Side-chain swaps in a nanobody against a septum formation inhibitor

The target is a septum formation inhibitor from Enterobacteriaceae, possibly just one domain of it: MSNTPIELKGSSFTLSVVHLHDANPEVIRQALEDKIAQAPAFLRHAPVVVNIASIEEEVEWRAINEAIAATGLRIMGVSGCKIPRLKTEIDRAGIPLLTEGKEKASRPAPSEPTRRRQLLVRSQKRV

The starting binder is a 124-residue nanobody: QVQLVETGGGLVQPGGSLRLSCTASGFTFSWYSMNWVRQAPGKGLEWLSLISSDGGYTSYADSVKGRFTISRDNAKNTLYLQMNSLQPDDTAVYFCARSKGGYVVKSLSGVDHWGQGTQVTVSS

The predicted pose of the binder on its target:
């Protein structure tokens, strides 16, 4: 039998992705605090990925980073960065630059044909 | 309730120096790039300088490059403009201006809030 102090394995984890559509740090902080208040058990101190694909102009990453951190969320990485100077700033902050895969489509539910509305009171039919 | 209050203006002789200060309140000062803008008598607004939120990046209009130095002290919520080698053409009202949140735009279009200005007069 061999003992090894570590094993290196690939695995998958599901993280929330914060999609930024505004670079204003006070707007970001308030919007995130509102979201956290809606689901505190899930979001409080949660690890997140920040997607900045919608940010196409020069911005101050440090201010954005501080605004997000002030909500208690932990930034594990940034995806969607299109701006070279911003990539450098994020990397200098020690935050991984990530490539996301395409989101998976949810399974579409089958649709039932609709009968006349007044006939639905006590029965359901499938076709 | 963003407030920007400029001080340090006054009368100075050509070749002289002044230091302007701008005290900020009502927002998280360290999250915003800050600007100096001036308006000479009978003229439009002229963007002069920008400093990034942490002070690591500065930019200047050609008209003041080499003579003016922008700086900030985030612990004191204060923006500064050191003006050297002043000329009569530098006579203006000088405004402290906050950049739109999160953006670094070196122009008047990038400003969302203004102070009330301080008069600088360069005259012999």
């Amino acid at each position: 039998m061999s003992n090894t102090p570590i094993e290196l394995k690939g695995s998958s984890f599901t993280l929330s992705v914060v999609h930024l559509h505004d670079a204003n740090p006070e707007v970001i902080r308030q919007a995130l605090e509102d979201k956290i208040a809606q689901a505190p058990a899930f979001l409080r101190h949660a690890p997140v990925v920040v997607n900045i694909a919608s940010i196409e102009e020069e911005v101050e990453w440090r201010a954005i980073n501080e605004a997000i951190a002030a909500t208690g969320l932990r930034i594990m990485g940034v995806s969607g960065c299109k701006i070279p100077r911003l990539k450098t700033e994020i990397d200098r902050a020690g935050i991984p630059l990530l490539t996301e895969g395409k989101e998976k489509a949810s399974r579409p539910a089958p649709s039932e044909p609709t009968r006349r509305r007044q006939l639905l009171v006590r029965s359901q039919k499938r076709v | 309730q963003v407030q920007l209050v400029e001080t340090g203006g006054g009368l100075v002789q050509p070749g002289g120096s002044l230091r302007l200060s701008c005290t900020a309140s009502g927002f998280t000062f360290s999250w915003y790039s800050m600007n100096w803008v001036r308006q000479a008598p009978g003229k439009g607004l002229e963007w002069l300088s920008l400093i990034s939120s942490d002070g690591g990046y500065t930019s200047y209009a050609d008209s003041v490059k080499g003579r003016f130095t922008i700086s900030r002290d985030n612990a004191k919520n204060t923006l500064y403009l050191q003006m050297n080698s002043l000329q009569p053409d530098d006579t203006a009202v000088y405004f402290c201006a906050r950049s739109k949140g999160g953006y670094v735009v070196k122009s008047l279009s990038g400003v969302d809030h203004w102070g009330q200005g301080t008069q600088v007069t360069v005259s012999s």

The site combines the target's helical residues P25, E26, R29, R62, A63, E66, A67 and E89 with its loop residues A23, N24 and E57 to E60. At the start, the binder's CDR1 loop lies mainly against the helices, CDR2 meets target E60 and R62, and CDR3 runs along the target's E57 to E60 stretch. Residues are numbered sequentially along each chain, not by an antibody scheme.

All structures and binding outcomes here are computed predictions, not measurements. Each mutant is made from the running best, initially the starting nanobody, and compared with it.

W31N ranks far worse. The binder's tryptophan in CDR1 rests against target P25, E26, A63, E66 and A67 and hydrogen-bonds to E66. With asparagine there is no reliable bound structure, probably because a small polar side chain cannot cover that broad helical surface.

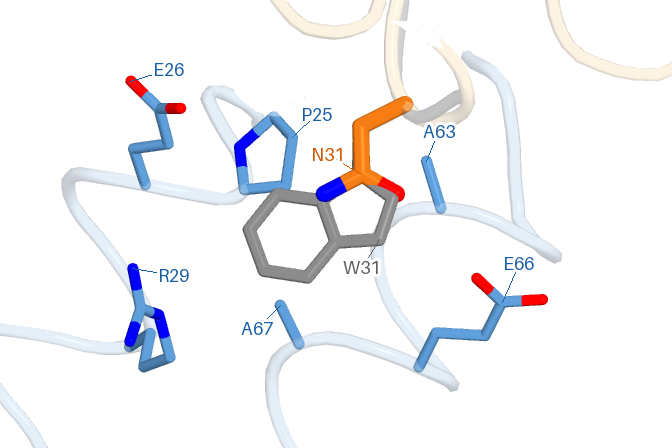
W31N laid onto the earlier pose near target P25, E26, R29, A63, E66 and A67, with the old side chain gray, the new one orange and target residues blue. These views use one predicted model apiece and draw its polar contacts as dashes; a bond that most other predictions lack is treated as absent in the text.

D54S, in CDR2, leaves predicted affinity about the same. Serine gives up the aspartate's salt bridge to target R62 but still sits against that arginine, which suggests that the charge pair adds little. The running best keeps D54.

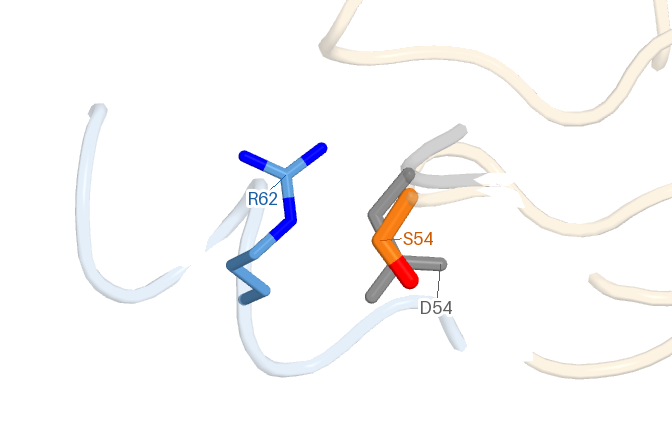
D54S beside target R62.

G101A is predicted to bind worse. This CDR3 glycine only grazes target A23, N24 and P25, yet the alanine mutant cannot be placed with confidence. Such light contacts do not explain the loss, though the loop may need a backbone shape that glycine adopts more easily.

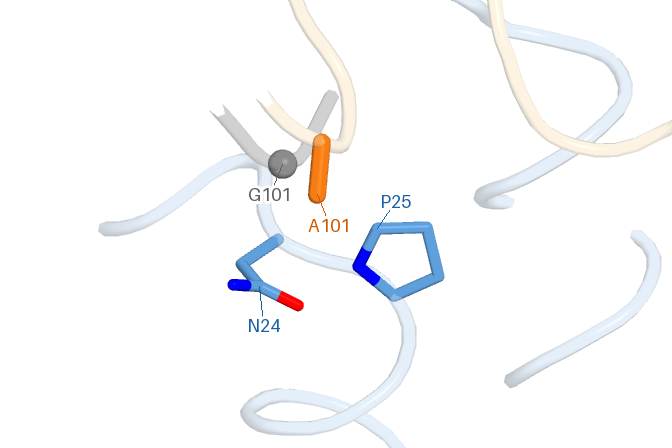
G101A with target N24 and P25.

With W31G, predicted affinity decreases sharply. Glycine removes the whole ring system that covers the target helices, along with its hydrogen bond to target E66, and no dependable pose remains. As with asparagine, lost packing is the likely cause.

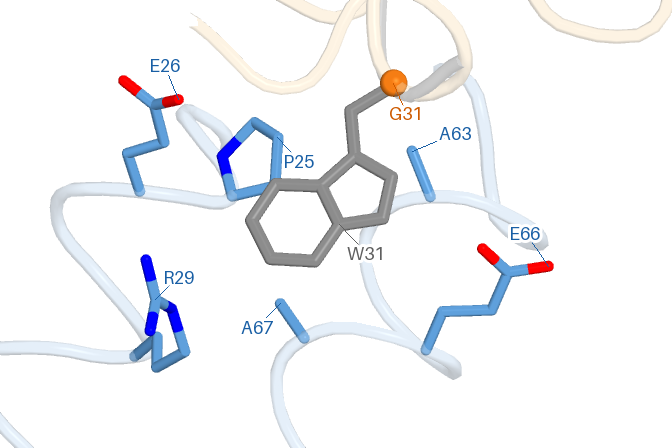
W31G laid onto the earlier pose, facing target P25, E26, R29, A63, E66 and A67.

W31K+Y32K has a large negative predicted effect. Besides the tryptophan, it removes a CDR1 tyrosine that hydrogen-bonds to target N24 and E26 and leans on E26. The complex becomes uncertain, so positive charges near target E26 and E66 apparently cannot stand in for the rings. The share due to Y32K is unknown.

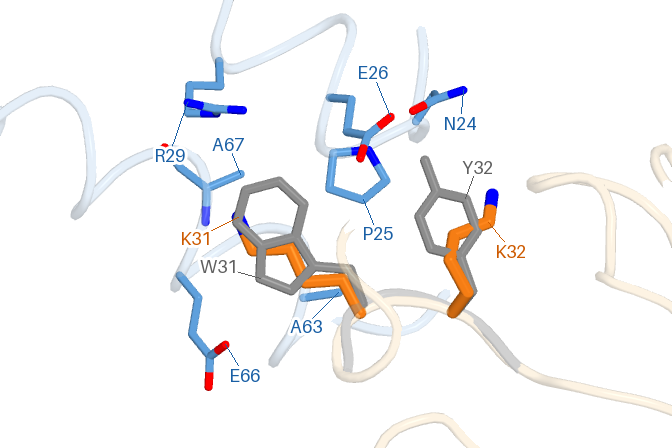
W31K+Y32K laid onto the earlier pose among target residues including N24, P25, E26 and E66.

D54Q ranks worse. The aspartate that pairs with target R62 becomes a longer, neutral glutamine, and the binder has no well-defined placement. Since serine also drops the charge and is tolerated, the extra length is the more plausible problem.

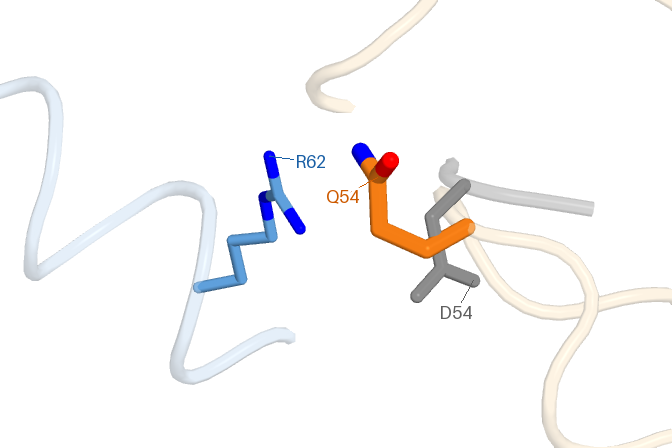
D54Q next to target R62.

S52K+V104I is predicted to bind far better. In CDR2, a serine that merely brushes target E60 becomes a lysine long enough to form a salt bridge with target E89. In CDR3, isoleucine keeps valine's backbone hydrogen bond to target E58 and its packing against V59 and E60, and now packs against E58 too. Binder S53 also settles against target E60. Both swaps look chemically suitable, and this mutant alone cannot divide the credit. It becomes the running best.

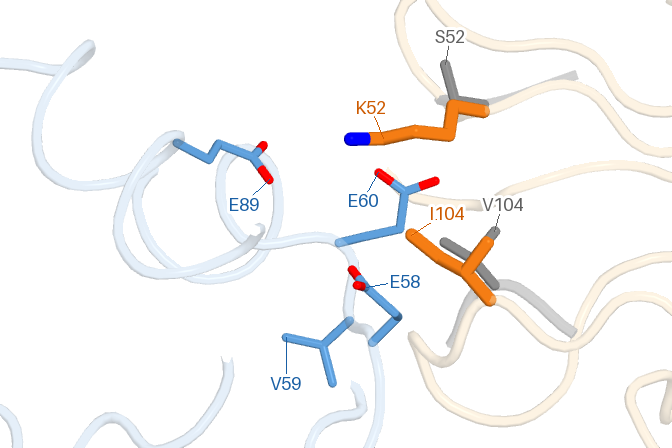
S52K+V104I with target E58, V59, E60 and E89.

S30G+G102R ranks far worse. Both original residues bind through their backbones, S30 in CDR1 to target R62 and G102 in CDR3 to the backbone of target E60. The mutant yields no trustworthy pose. Arginine may be too bulky where the two chains run so close, although added flexibility from S30G could also contribute.

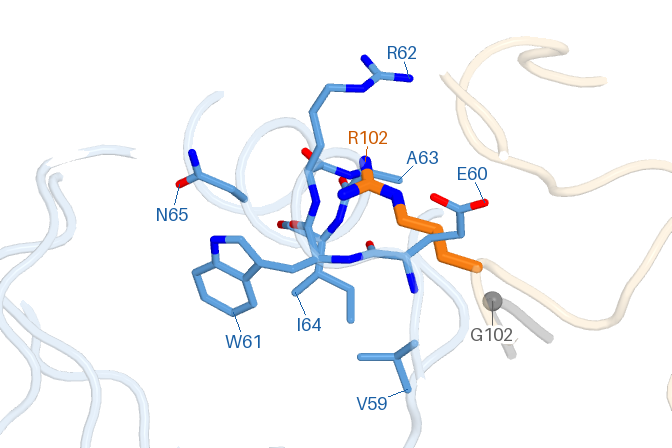
G102R laid onto the earlier pose along target V59 to N65.

K52M decreases predicted affinity. Methionine lies against target E60 instead of pairing with E89, and binder S53 loses its packing against E60. Because methionine offers similar length without the charge, the result points to lysine's positive tip as the useful part.

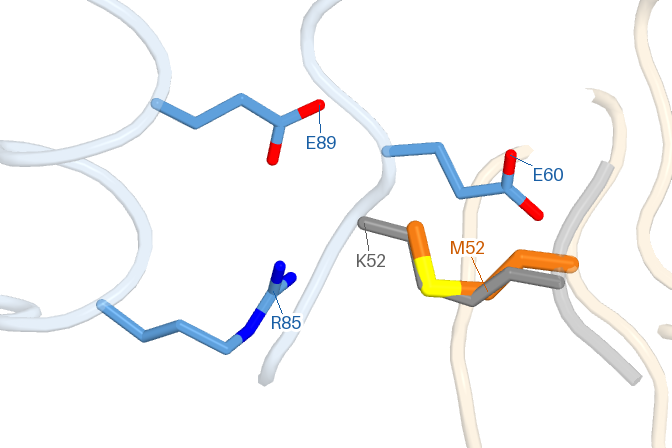
K52M with target E60, R85 and E89.

For K52S+D54S, the predicted effect is strongly negative. The salt bridge to target E89 disappears, while S54 still touches target R62. Other contacts loosen too: binder S33 loses its backbone hydrogen bond to target E60, and binder S53 and I104 stop packing against target E60 and E58, respectively. D54S alone is neutral in the starting nanobody, so losing the lysine is the likelier cause.

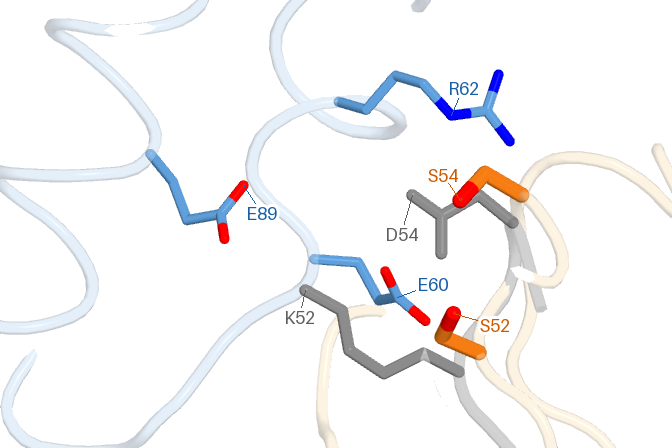
K52S+D54S with target E60, R62 and E89.

S53E is predicted to bind far worse. This CDR2 serine nestles against target E60 and hydrogen-bonds to both E60 and R62. With glutamate, no convincing complex forms in the prediction. A larger, negative side chain probably crowds the spot and repels E60, despite the arginine nearby.

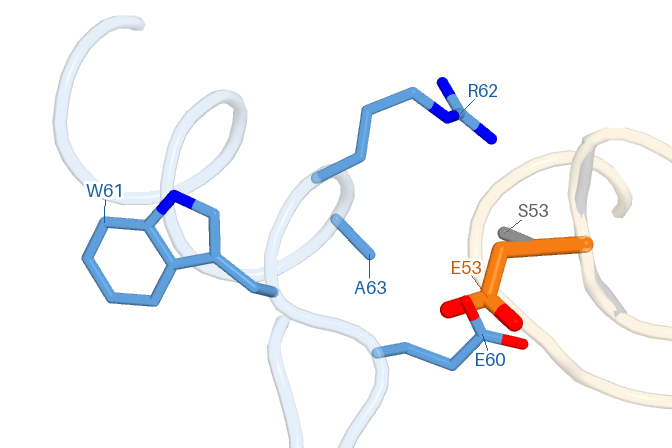
S53E laid onto the earlier pose beside target E60, W61, R62 and A63.

W31S+I104L brings a large decrease in predicted affinity. It removes the tryptophan from the target helices and reshapes the side chain lying against target E58, V59 and E60, leaving the pose unresolved. The other swaps at position 31 suggest that W31S could account for this, so leucine at 104 cannot be judged separately.

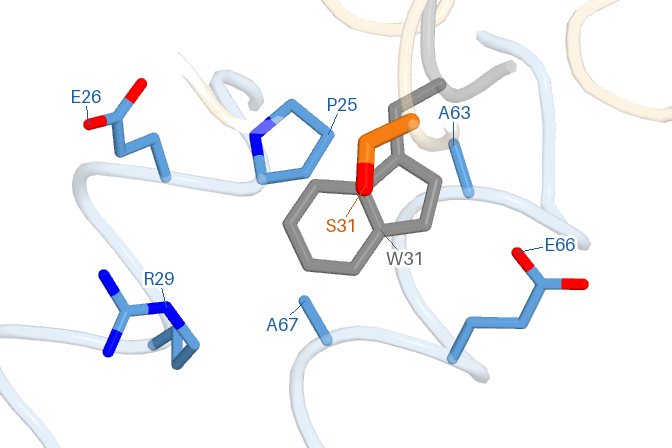
W31S with target P25, E26, R29, A63, E66 and A67.

Y103I, in CDR3, ranks worse. Tyrosine packs against target A23, E57 and V59, whereas isoleucine only skims A23, E57 and E58. Being hydrophobic seems insufficient here, and the reach of a flat ring may be what spans the two target loops.

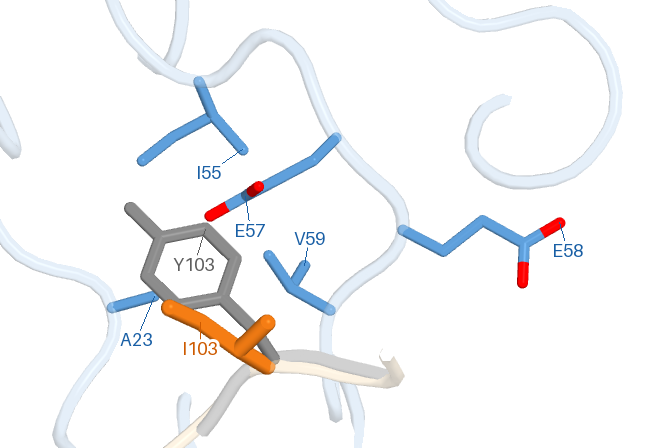
Y103I with target A23, I55, E57, E58 and V59.

The predicted effect of S30A is neutral. The hydrogen bond to target R62 comes from the binder's backbone and survives with alanine, so the serine hydroxyl appears dispensable. The swap is not carried forward.

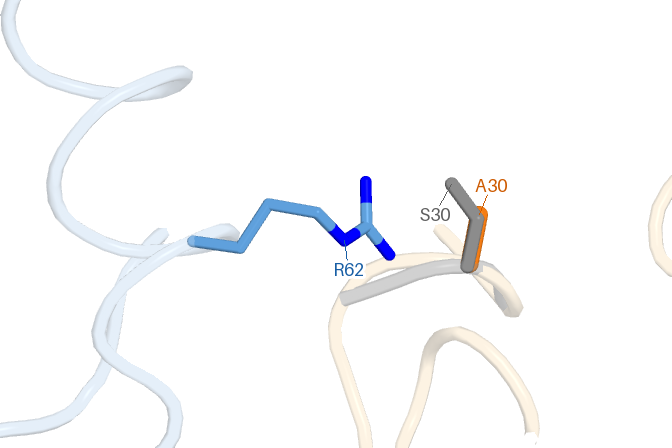
S30A beside target R62.

F27Y ranks better. This CDR1 phenylalanine hardly reaches target E26, and the tyrosine makes no consistent target contact. Its neighbors shift instead: binder Y32 packs against target N24 rather than E26, and binder T28 loses a hydrogen bond to E26. These changes do not clearly explain the gain, which may come from how the loop sits. Y27 joins K52 and I104 in the running best.

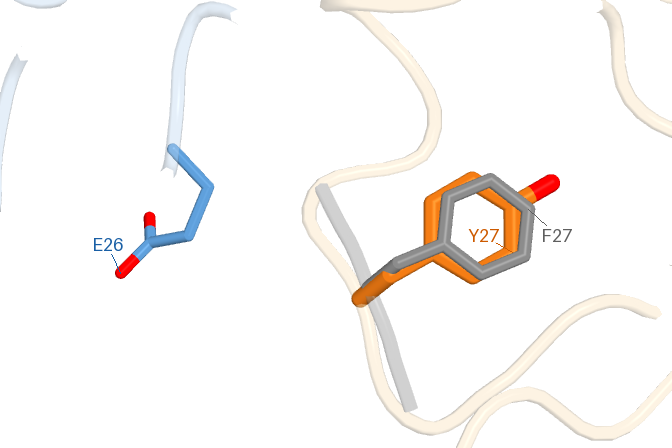
F27Y near target E26.

S33T+V105L ranks about the same. Threonine in CDR1 preserves serine's backbone and side-chain hydrogen bonds to target E60, and leucine in CDR3, like valine, makes only glancing contact with target E57. Binder K52 gains packing against E60, but the chemistry is largely unchanged and neither swap is kept.

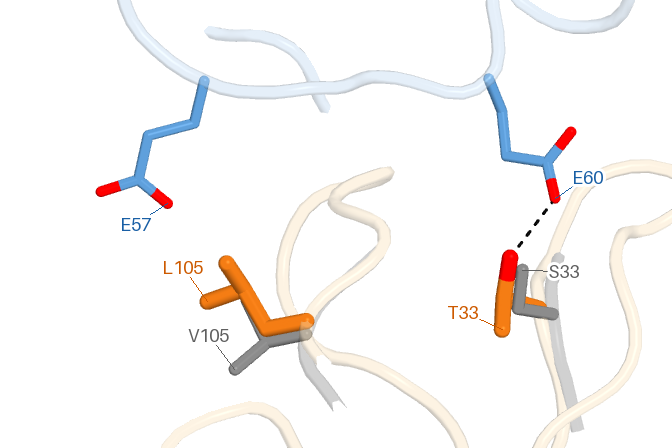
S33T+V105L with target E57 and E60.

With V105R, predicted affinity increases. Where valine scarcely meets target E57, arginine forms a salt bridge, suggesting that length and positive charge suit this acidic loop. Elsewhere, binder W31 gains packing against target R29, and binder Y32 hydrogen-bonds to the backbone of target E26. The running best takes on R105.

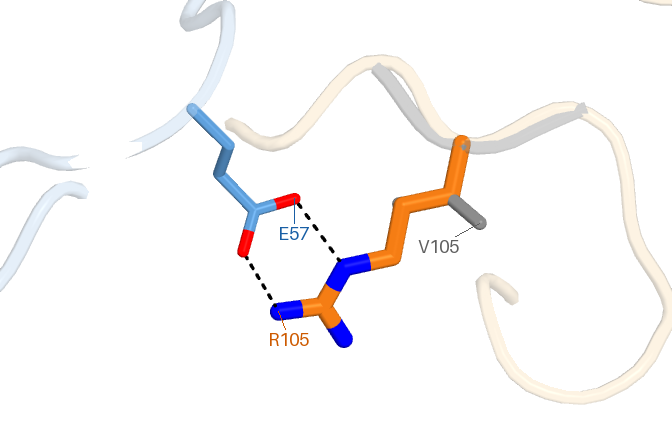
V105R beside target E57.

G102Y is predicted to bind far worse. Tyrosine keeps the backbone hydrogen bond to target E60 and adds packing against target A23, N24 and P25. However, binder Y32 loses its hydrogen bond and packing with N24, binder W31 loses its packing against target R29, and binder D54 ends up near the like-charged target E89. The new ring seems to win its contacts by displacing more valuable ones.

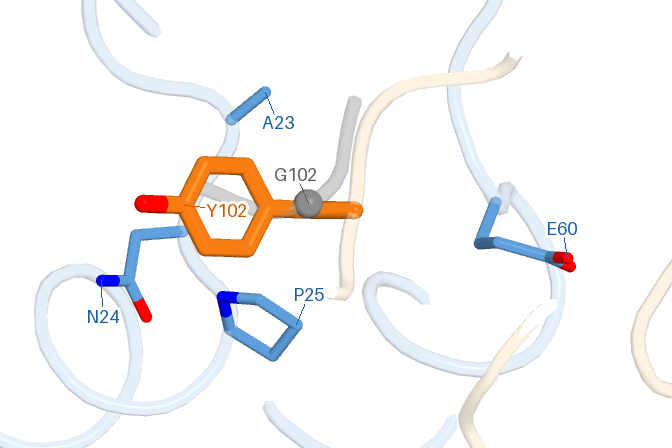
G102Y with target A23, N24, P25 and E60.

The best design overall is F27Y+S52K+V104I+V105R, which ranks far better than the start and has a confidently predicted interface: QVQLVETGGGLVQPGGSLRLSCTASGYTFSWYSMNWVRQAPGKGLEWLSLIKSDGGYTSYADSVKGRFTISRDNAKNTLYLQMNSLQPDDTAVYFCARSKGGYIRKSLSGVDHWGQGTQVTVSS

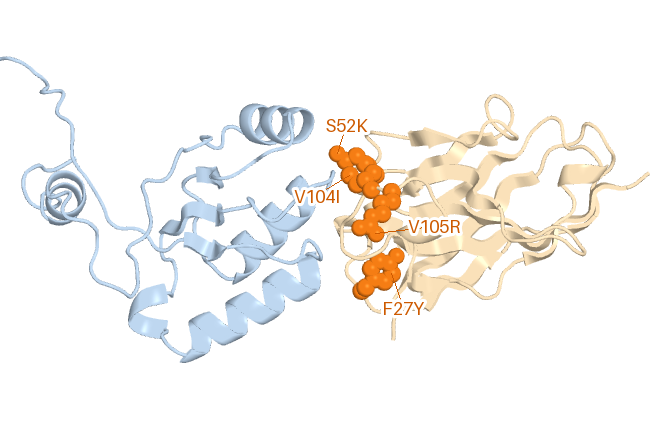
The whole final complex, with the target pale blue, the binder pale orange and the side chains that differ from the start as orange spheres.

Against this largely acidic site, the predictions favor aromatic packing supported by well-placed positive charges. The binder's W31 covers the helical surface from target P25 to A67 in space, with binder Y32 beside it at target N24 to E26, and binder Y103 spans target A23, E57 and V59. Long, positive side chains suit binder positions 52 and 105, where they reach target E89 and E57. Isoleucine at 104 fits against target E58 to E60, though its own contribution is not isolated, and tyrosine at 27 seems to help indirectly.

Close to the target's N24, E60 and R62, the predictions favor small binder residues: glycine at 101 and 102, serine at 53, serine or threonine at 33, and a short aspartate or serine at 54. They argue against bulk at 102, glutamate at 53, glutamine at 54, removing the charge at 52, and trading the rings at 31 or 103 for non-aromatic side chains.